Nanobody mutations against bacterial 6,7-dimethyl-8-ribityllumazine synthase

Target, 6,7-dimethyl-8-ribityllumazine synthase: MAVYEGRLDAGGLRMAVVVARYNRPITAALLAGAQDALRRNGIGDENVDVVWVPGSFELPLTARRLAETGRYQAVIALGAVLKGATAHFEYVAGATTQGLMQAGLLSGVPVICGVLTCETLEQALDRTGLRAGDRGAEAALTAVEMASLFRQLPGRA

Starting binder, a 122-residue nanobody (VHH): EVQLQASGGGLVQAGGSLRLSCAASGSGVRILISAWYRQSPGKERELVAKSLEDYTKYADSVKGRFTISNDAAKNTVDLQMNSLKPEDTAVYYCNAVLEYIKGGQPTAAWVWGQGTQVTVSS

Here is the predicted structure of the unmutated complex.
Amino acid sequence: MAVYEGRLDAGGLRMAVVVARYNRPITAALLAGAQDALRRNGIGDENVDVVWVPGSFELPLTARRLAETGRYQAVIALGAVLKGATAHFEYVAGATTQGLMQAGLLSGVPVICGVLTCETLEQALDRTGLRAGDRGAEAALTAVEMASLFRQLPGRA
Amino acid sequence: EVQLQASGGGLVQAGGSLRLSCAASGSGVRILISAWYRQSPGKERELVAKSLEDYTKYADSVKGRFTISNDAAKNTVDLQMNSLKPEDTAVYYCNAVLEYIKGGQPTAAWVWGQGTQVTVSS
């Protein structure tokens, strides 16, 4: 019986991080947390490309395009969707999340959803910060683990 | 690179006031999110106040006594501490998300300032 499990040892990994500009103070905090987590796990800034997009709706297409380059062992998508005055908060959050899932399935490269979906700014702010509870850091750690796992999996015949 | 410098600590009698200041420096730097933490000897570091634009959050132990404010023109975030108590004695640290330009591109980092001591005597 073979058991495969990713490790938080990032030797030889390259990452793309795609970040939504909308709700920038929150998404910039997510980026900072993600970059810190990557550095602490052996992925220096020289092995990370950062791409800014206007909003969360642009994350799936951009993540797919980055994944399809073959340059990255994982793509991290960062965004924040806050319940505003619109009645479509859940629709935008759902469409973004499903689009990111499809980007990973279609490309065969781990695409990690680091998109906050929160009702209030307070909730979003509480999900930012170094390490504990930081959604950006969590997404980066997941990306490292998934990339490491994929290196171990048997190749396709 | 970017840095945070905390200042304004000192010795004060119970019931008194102090104002801490935290200044961000670096090329093109802006403070996006800011916070003050404190740590007493033998205790874990705890959040005192956090701020994003007009939103603020305070620890229950300081609500009504402490006020966080920022000045975008000076790139500072201040903590006004009123009605100080001996249990407020601690090293205070500022922490912020700083936006800056690296390699011609906007980026951000969480940055910690060095601690500043606040001592409240009976």

The site on the target is largely helical. One stretch supplies Arg24, Pro25, Ala28, Ala29, Leu31, Ala32 and Gln35, and another supplies Leu121, Glu122 and Leu125. The loop from Thr128 to Arg131, the loop residue Asp45 and the strand residue Trp52 complete a surface that mixes nonpolar patches with charges. All structures and outcomes here are computed predictions, and none has been tested in the laboratory.

Residues are numbered sequentially along each chain, without an antibody numbering scheme. Each trial mutates the working design, meaning the best design so far, and is compared with it.

Trial 1 is Leu52Tyr in CDR2, and this variant of the working design is predicted to be a far weaker binder. Binder Leu52 rests against target Pro25, Ile26, Leu121 and Leu125, spanning both helical stretches. With tyrosine there, the nanobody cannot be placed reliably on the target. A large ring with a polar tip is probably too much for this nonpolar space, and leucine stays.

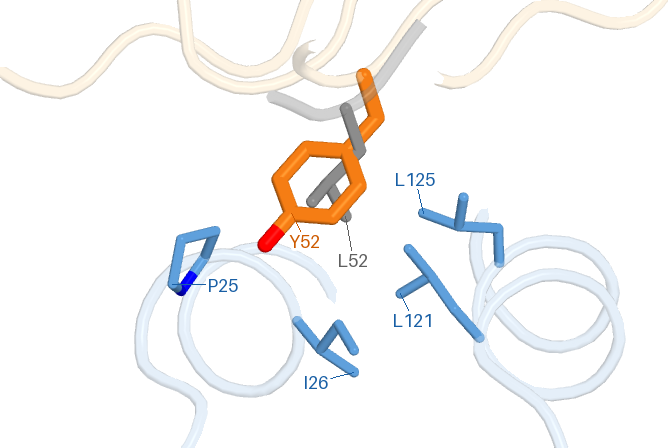
Leu52Tyr with target Pro25, Ile26, Leu121 and Leu125, showing the old side chain in gray, the new one in orange and the target's residues in blue. Throughout, dashed lines are the polar contacts of just the one model drawn; only those that persist from model to model count as bonds in the text.

Trial 2, Glu99Asp in CDR3, gives essentially no change in computed affinity. Glutamate both lies against target Arg24 and forms a salt bridge with it, while the shorter aspartate keeps only the salt bridge. This suggests that the charge matters more than the reach. The working design keeps Glu99.

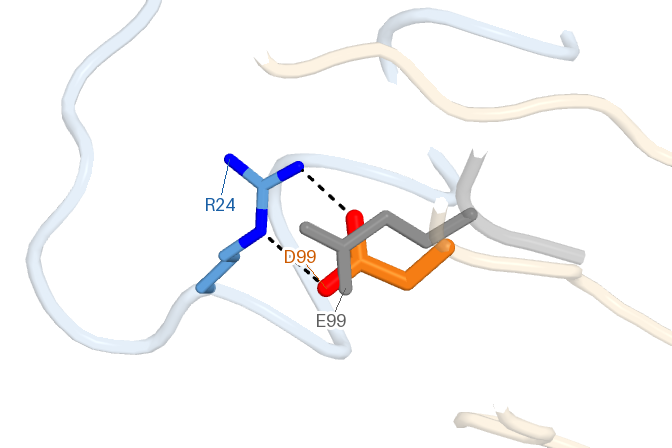
Glu99Asp beside target Arg24.

In trial 3, the Ile33Tyr change in CDR1 hurts predicted binding. Isoleucine touches target Pro25 and Leu125, and tyrosine retains only Leu125. Binder Glu53 comes up against target Pro25, but binder Leu32 leaves it and binder Trp110 loses its packing with target Ala29. The larger ring seems to unsettle its neighbors, and it is not kept.

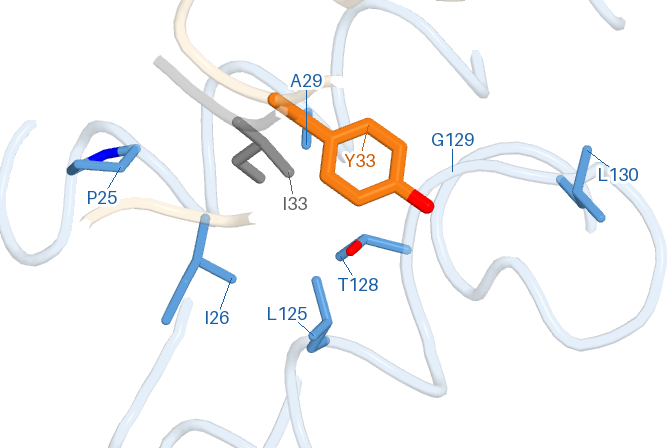
Ile33Tyr among target residues including Pro25, Ala29 and Leu125.

Trial 4 combines CDR1 and CDR3 mutations in Ile33Leu/Glu99Lys, and its modelled affinity comes out far behind the working design's. No dependable bound structure emerges, so the new contacts are unknown. Lysine puts a positive charge where glutamate pairs with target Arg24, and leucine reshapes the side chain that meets target Pro25 and Leu125. Either could be responsible, and both are dropped.

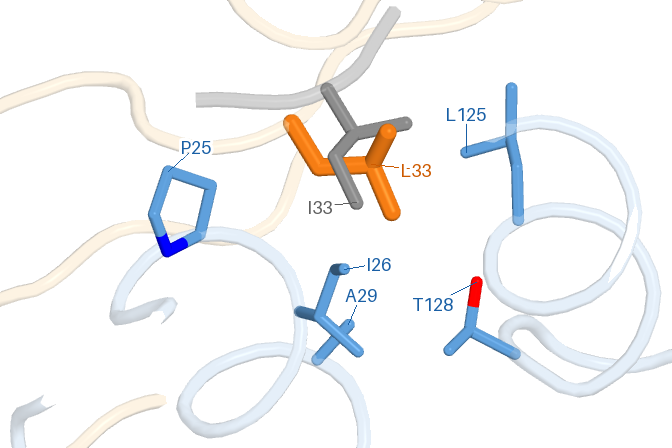
Ile33Leu with nearby target residues, including Pro25 and Leu125.

In trial 5, Leu32Tyr in CDR1 has almost no effect on predicted binding. Leucine contacts only target Pro25, whereas tyrosine spreads across target Arg24, Pro25 and Ala28. Binder Pro106 also settles against target Trp52, and binder Thr107 gains a hydrogen bond to target Gln35. However, binder Ile33 and Leu52 both lose target Pro25, so the gains and losses may cancel. Leu32 stays.

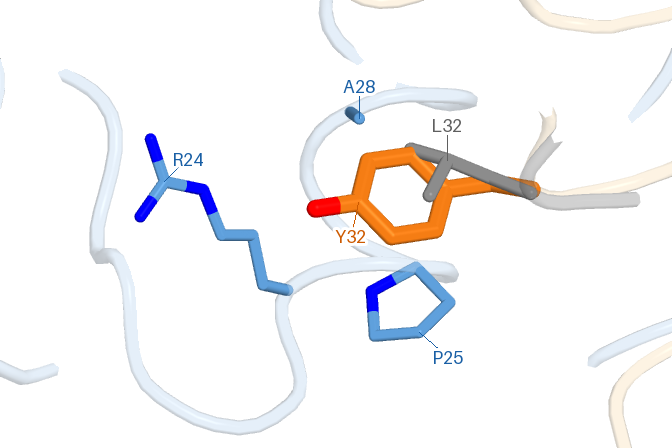
Leu32Tyr with target Arg24, Pro25 and Ala28.

Trial 6, Ile33Asn/Trp110Tyr in CDR1 and CDR3, is expected to be a much weaker binder than the working design. Binder Trp110 covers target Ala29, Ala32, Thr128, Gly129 and Leu130 and hydrogen-bonds to the backbone of Ala29. The double mutant has no trustworthy placement. Tyrosine offers a smaller ring and asparagine brings a polar amide into a nonpolar contact, but their effects cannot be separated. Neither is carried forward.

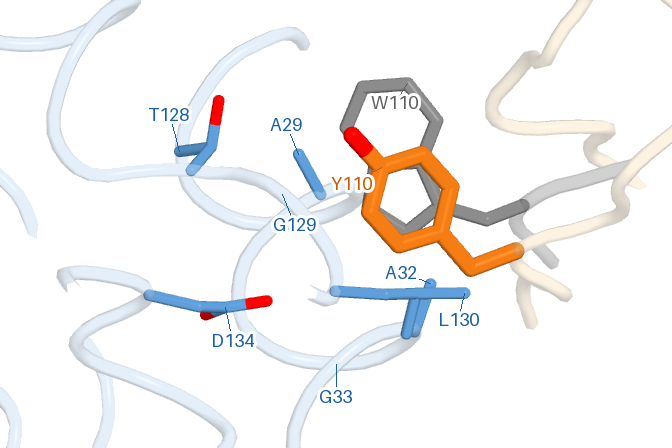
Trp110Tyr among target residues including Ala29, Ala32, Gly129 and Leu130.

Trial 7 makes Pro106Tyr in CDR3, with no appreciable change in predicted affinity. Proline forms a hydrogen bond to target Trp52 through its backbone, while tyrosine only grazes that residue. The added ring appears to find nothing useful to lie against, and Pro106 remains.

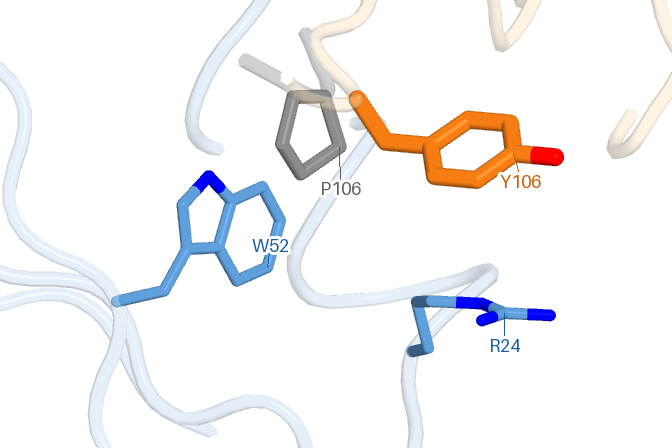
Pro106Tyr near target Arg24 and Trp52.

In trial 8, the Lys57Arg change in CDR2 is neutral for modelled binding. Lysine forms a salt bridge with target Asp126, whereas arginine leans on target Glu122 and pairs with that acid instead. Binder Thr107 also gains a hydrogen bond to target Gln35. One ion pair seems to stand in for the other, and the working design keeps Lys57.

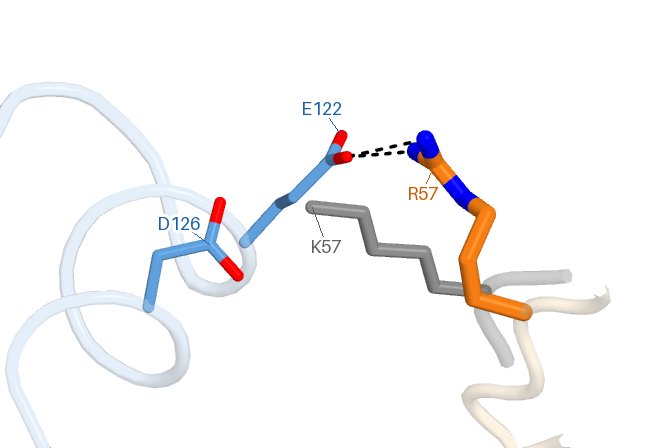
Lys57Arg with target Glu122 and Asp126.

Trial 9 is Ala108Leu in CDR3, whose computed affinity falls far behind the working design's. The alanine methyl group sits against target Ala28, and with leucine no reliable complex is predicted. Two alanines in contact let their backbones approach closely, so there is probably no room for a longer side chain. Ala108 stays.

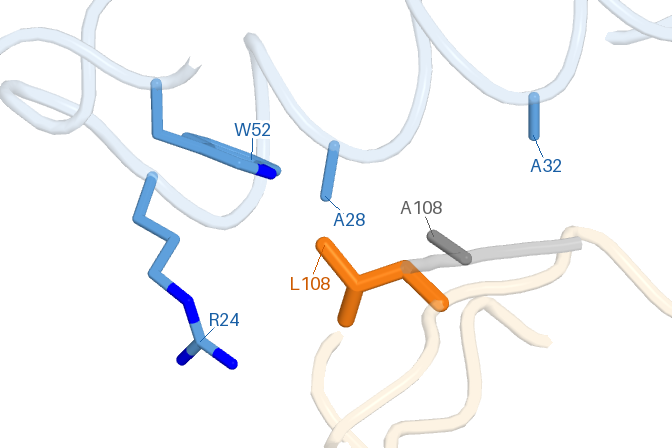
Ala108Leu with target Arg24, Ala28, Ala32 and Trp52.

In trial 10, Tyr55Asn/Glu99Tyr in CDR2 and CDR3 weakens predicted binding. Binder Tyr55 lies across target Glu122 and Leu125 and hydrogen-bonds to Glu122, while asparagine touches only target Leu121. Binder Tyr99 rests on target Arg24 and Trp52 but cannot make glutamate's salt bridge. Elsewhere, binder Lys57 adds packing with target Asp126 and binder Ile33 loses target Pro25. The missing ring, the missing charge or both could explain the result, and the pair is discarded.

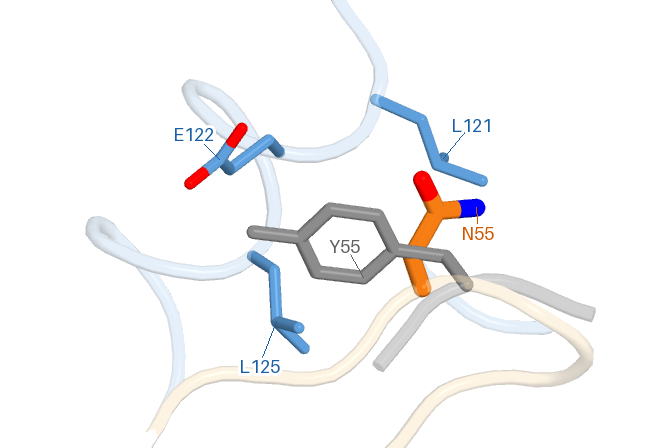
Tyr55Asn with target Leu121, Glu122 and Leu125.

Trial 11, Glu53Asp/Tyr55Trp in CDR2, is predicted to be a stronger binder than the working design. Tryptophan gives up tyrosine's hydrogen bond but covers target Leu121 as well as Glu122 and Leu125. Binder Glu53 only brushes target Pro25, and aspartate has no lasting target contact. Binder framework residue Tyr37 gains a hydrogen bond to the backbone of target Leu130, while binder Lys57 loses its salt bridge to target Asp126 and binder Pro106 its hydrogen bond to target Trp52. The broader ring is a plausible source of the gain, but neither mutation is tested alone here. Both enter the working design.

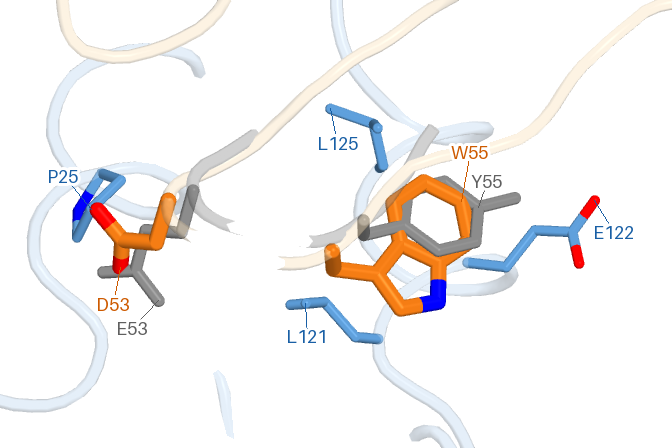
Glu53Asp/Tyr55Trp with target Pro25, Leu121, Glu122 and Leu125.

Trial 12, Trp55Tyr/Glu99Pro, shows a loss in computed affinity. The restored tyrosine reaches only target Leu125, giving up Leu121 and Glu122. Proline removes the salt bridge to target Arg24, scarcely meets that residue and may also constrain CDR3. Binder Lys50 trades a salt bridge with target Asp126 for hydrogen bonds to target Leu125 and Thr128, and binder Leu32 and Tyr37 lose contacts too. The cost cannot be assigned to one mutation, and the working design is unchanged.

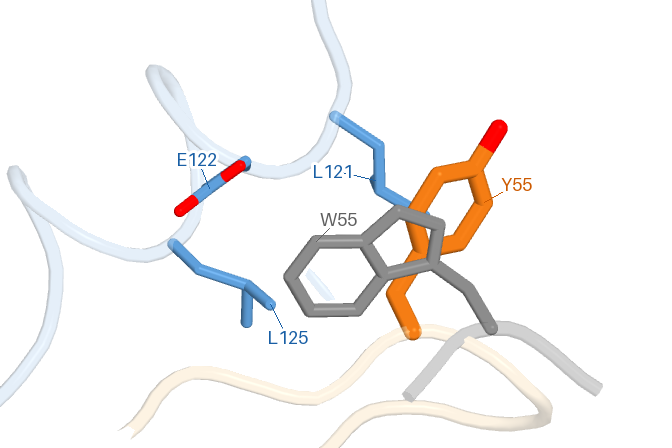
Trp55Tyr beside target Leu121, Glu122 and Leu125.

In trial 13, the Lys102Arg change in CDR3 is about neutral for predicted binding. Both side chains form a salt bridge with target Asp45, and both sit near the positive charge of target Arg39. Arginine adds packing against Asp45, binder Glu99 lies against target Arg24 again and binder Pro106 recovers its hydrogen bond to target Trp52. These additions bring no evident benefit, perhaps because the balance of charges is the same. Lys102 stays.

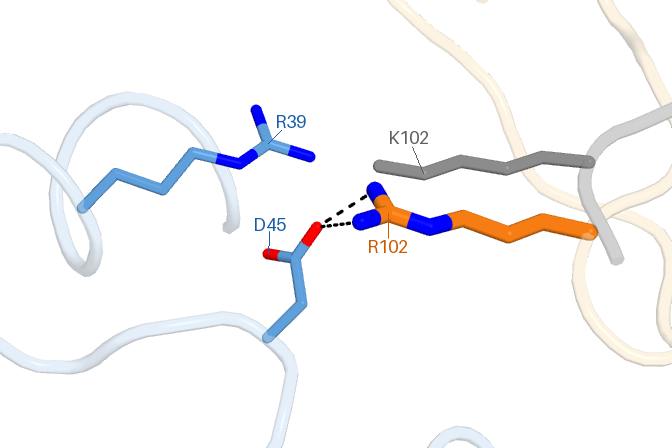
Lys102Arg with target Arg39 and Asp45.

Trial 14 is Val97Leu in CDR3, and its modelled affinity comes out ahead of the working design's. Valine at this stage touches only target Ala29, while leucine reaches both Ala28 and Ala29. The longer side chain probably fills the space over these small residues more completely. The gain comes even though binder Tyr37 loses its hydrogen bond to target Leu130, binder Lys50 its salt bridge to target Asp126 and binder Leu52 its contact with target Ile26. Leu97 is carried forward with Asp53 and Trp55.

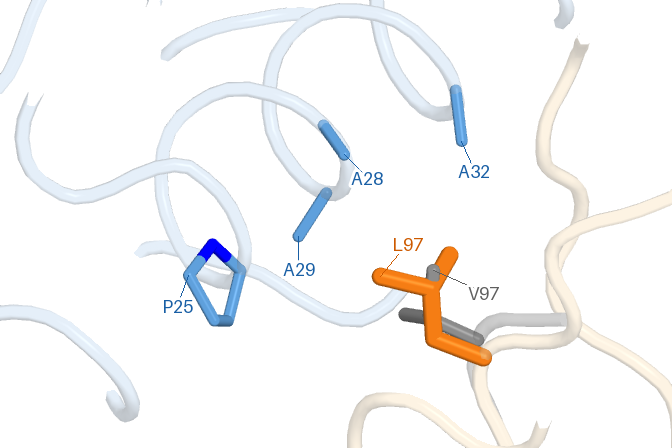
Val97Leu with target Pro25, Ala28, Ala29 and Ala32.

In trial 15, Trp55Lys greatly weakens predicted binding. Lysine keeps tryptophan's contact with target Leu121 but loses Glu122 and Leu125, and it forms no salt bridge with Glu122 despite the opposite charge. Binder Lys50 gains contacts with target Leu125 and Thr128, while binder Ile33 loses target Pro25 and binder Lys102 its pairing with target Asp45. A thin, charged side chain seems a poor cover for the target's leucines, and Trp55 remains.

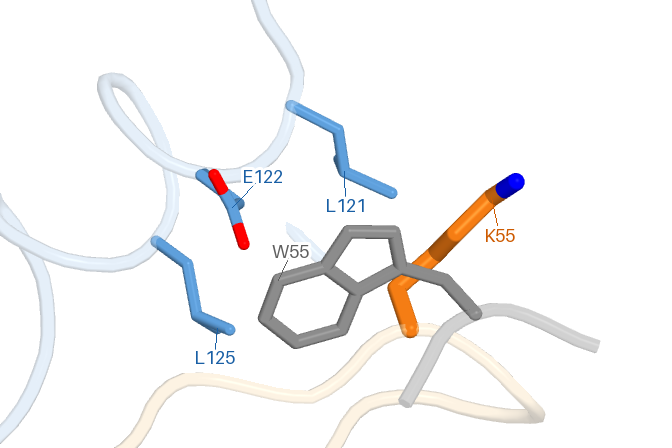
Trp55Lys with target Leu121, Glu122 and Leu125.

Trial 16, Trp55Val, is expected to be a weaker binder than the working design. Valine holds target Leu121 and Glu122 but misses Leu125. Binder Lys50 again picks up target Leu125 and Thr128, while binder Ile33 loses target Pro25 and binder Lys57 loses a salt bridge with target Glu122. The penalty is smaller than with lysine, which suggests that nonpolar character helps here but breadth is needed too. The mutation is dropped.

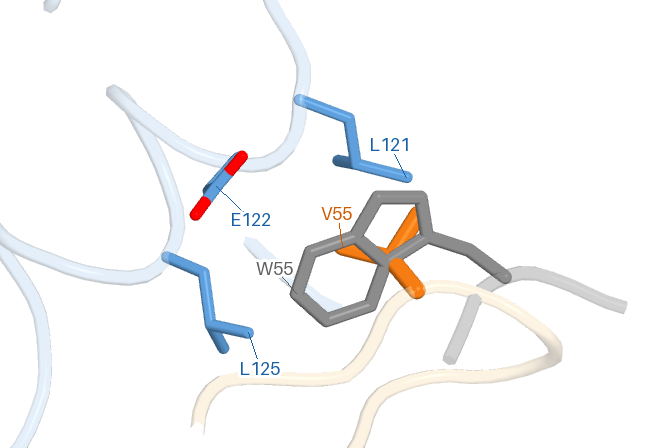
Trp55Val beside target Leu121, Glu122 and Leu125.

Trial 17, Leu97Ile, brings a large loss in predicted affinity. Both isomers touch target Ala28 and Ala29, so the contacts do not explain the difference. Isoleucine, like valine, branches next to the backbone, and that shape may fit less well here. The working design keeps Leu97.

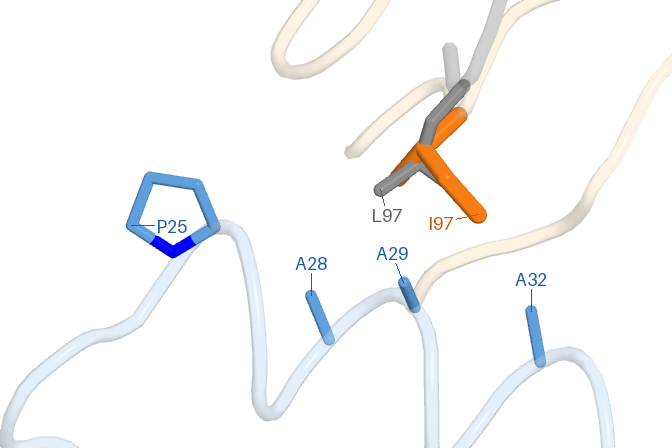
Leu97Ile with target Pro25, Ala28, Ala29 and Ala32.

In trial 18, the Leu52Val change in CDR2 helps predicted binding. Valine keeps leucine's contacts with target Pro25 and Leu125 and gives up Leu121, so no added contact accounts for the gain. Taken with the tyrosine result, this suggests a tight space that a compact side chain fits more easily. Val52 joins the working design.

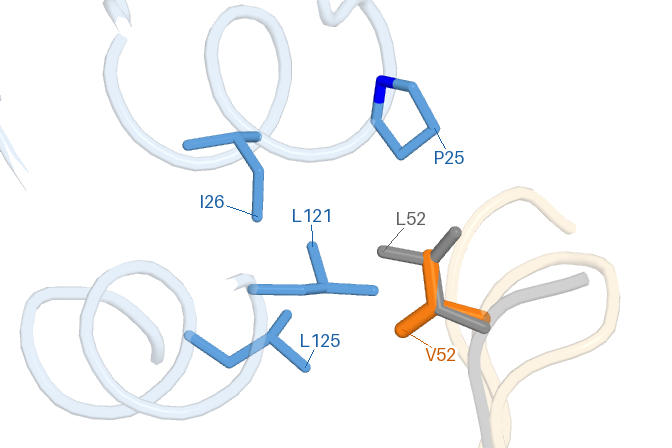
Leu52Val with target Pro25, Ile26, Leu121 and Leu125.

The best design overall carries Leu52Val/Glu53Asp/Tyr55Trp/Val97Leu. It is predicted to bind far better than the starting nanobody, and its interface is modelled with confidence.

Final sequence: EVQLQASGGGLVQAGGSLRLSCAASGSGVRILISAWYRQSPGKERELVAKSVDDWTKYADSVKGRFTISNDAAKNTVDLQMNSLKPEDTAVYYCNALLEYIKGGQPTAAWVWGQGTQVTVSS

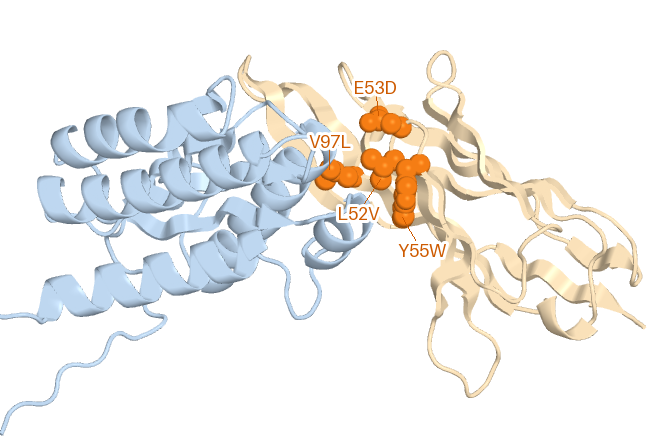
The whole final complex, with the target in pale blue, the binder in pale orange and the side chains that differ from the start as orange spheres.

The predictions favor a binder whose nonpolar side chains are sized closely to the target's two helical stretches. Over target Leu121, Glu122 and Leu125, they favor a broad aromatic residue at binder position 55, with tryptophan the best of those tried. Around target Pro25 and Leu125, they favor aliphatic residues, valine at binder position 52 and isoleucine at 33. Target Ala28 and Ala29 are best met by binder Leu97 and a small Ala108, with binder Trp110 extending the contact from Ala29 to the target's Gly129 and Leu130.

Around this core, binder Glu99, Lys57 and Lys102 pair with target Arg24, Glu122 and Asp45 respectively, and binder Thr107 hydrogen-bonds to target Gln35. Swaps that preserve those charges leave predicted binding about level. The predictions argue against tyrosine at binder position 33 or 52, leucine at 108, isoleucine at 97, and small or positively charged residues at 55. Variants that remove the acid at 99 or replace Trp110 also fare worse, though each carries a second mutation, so those two cautions are less certain.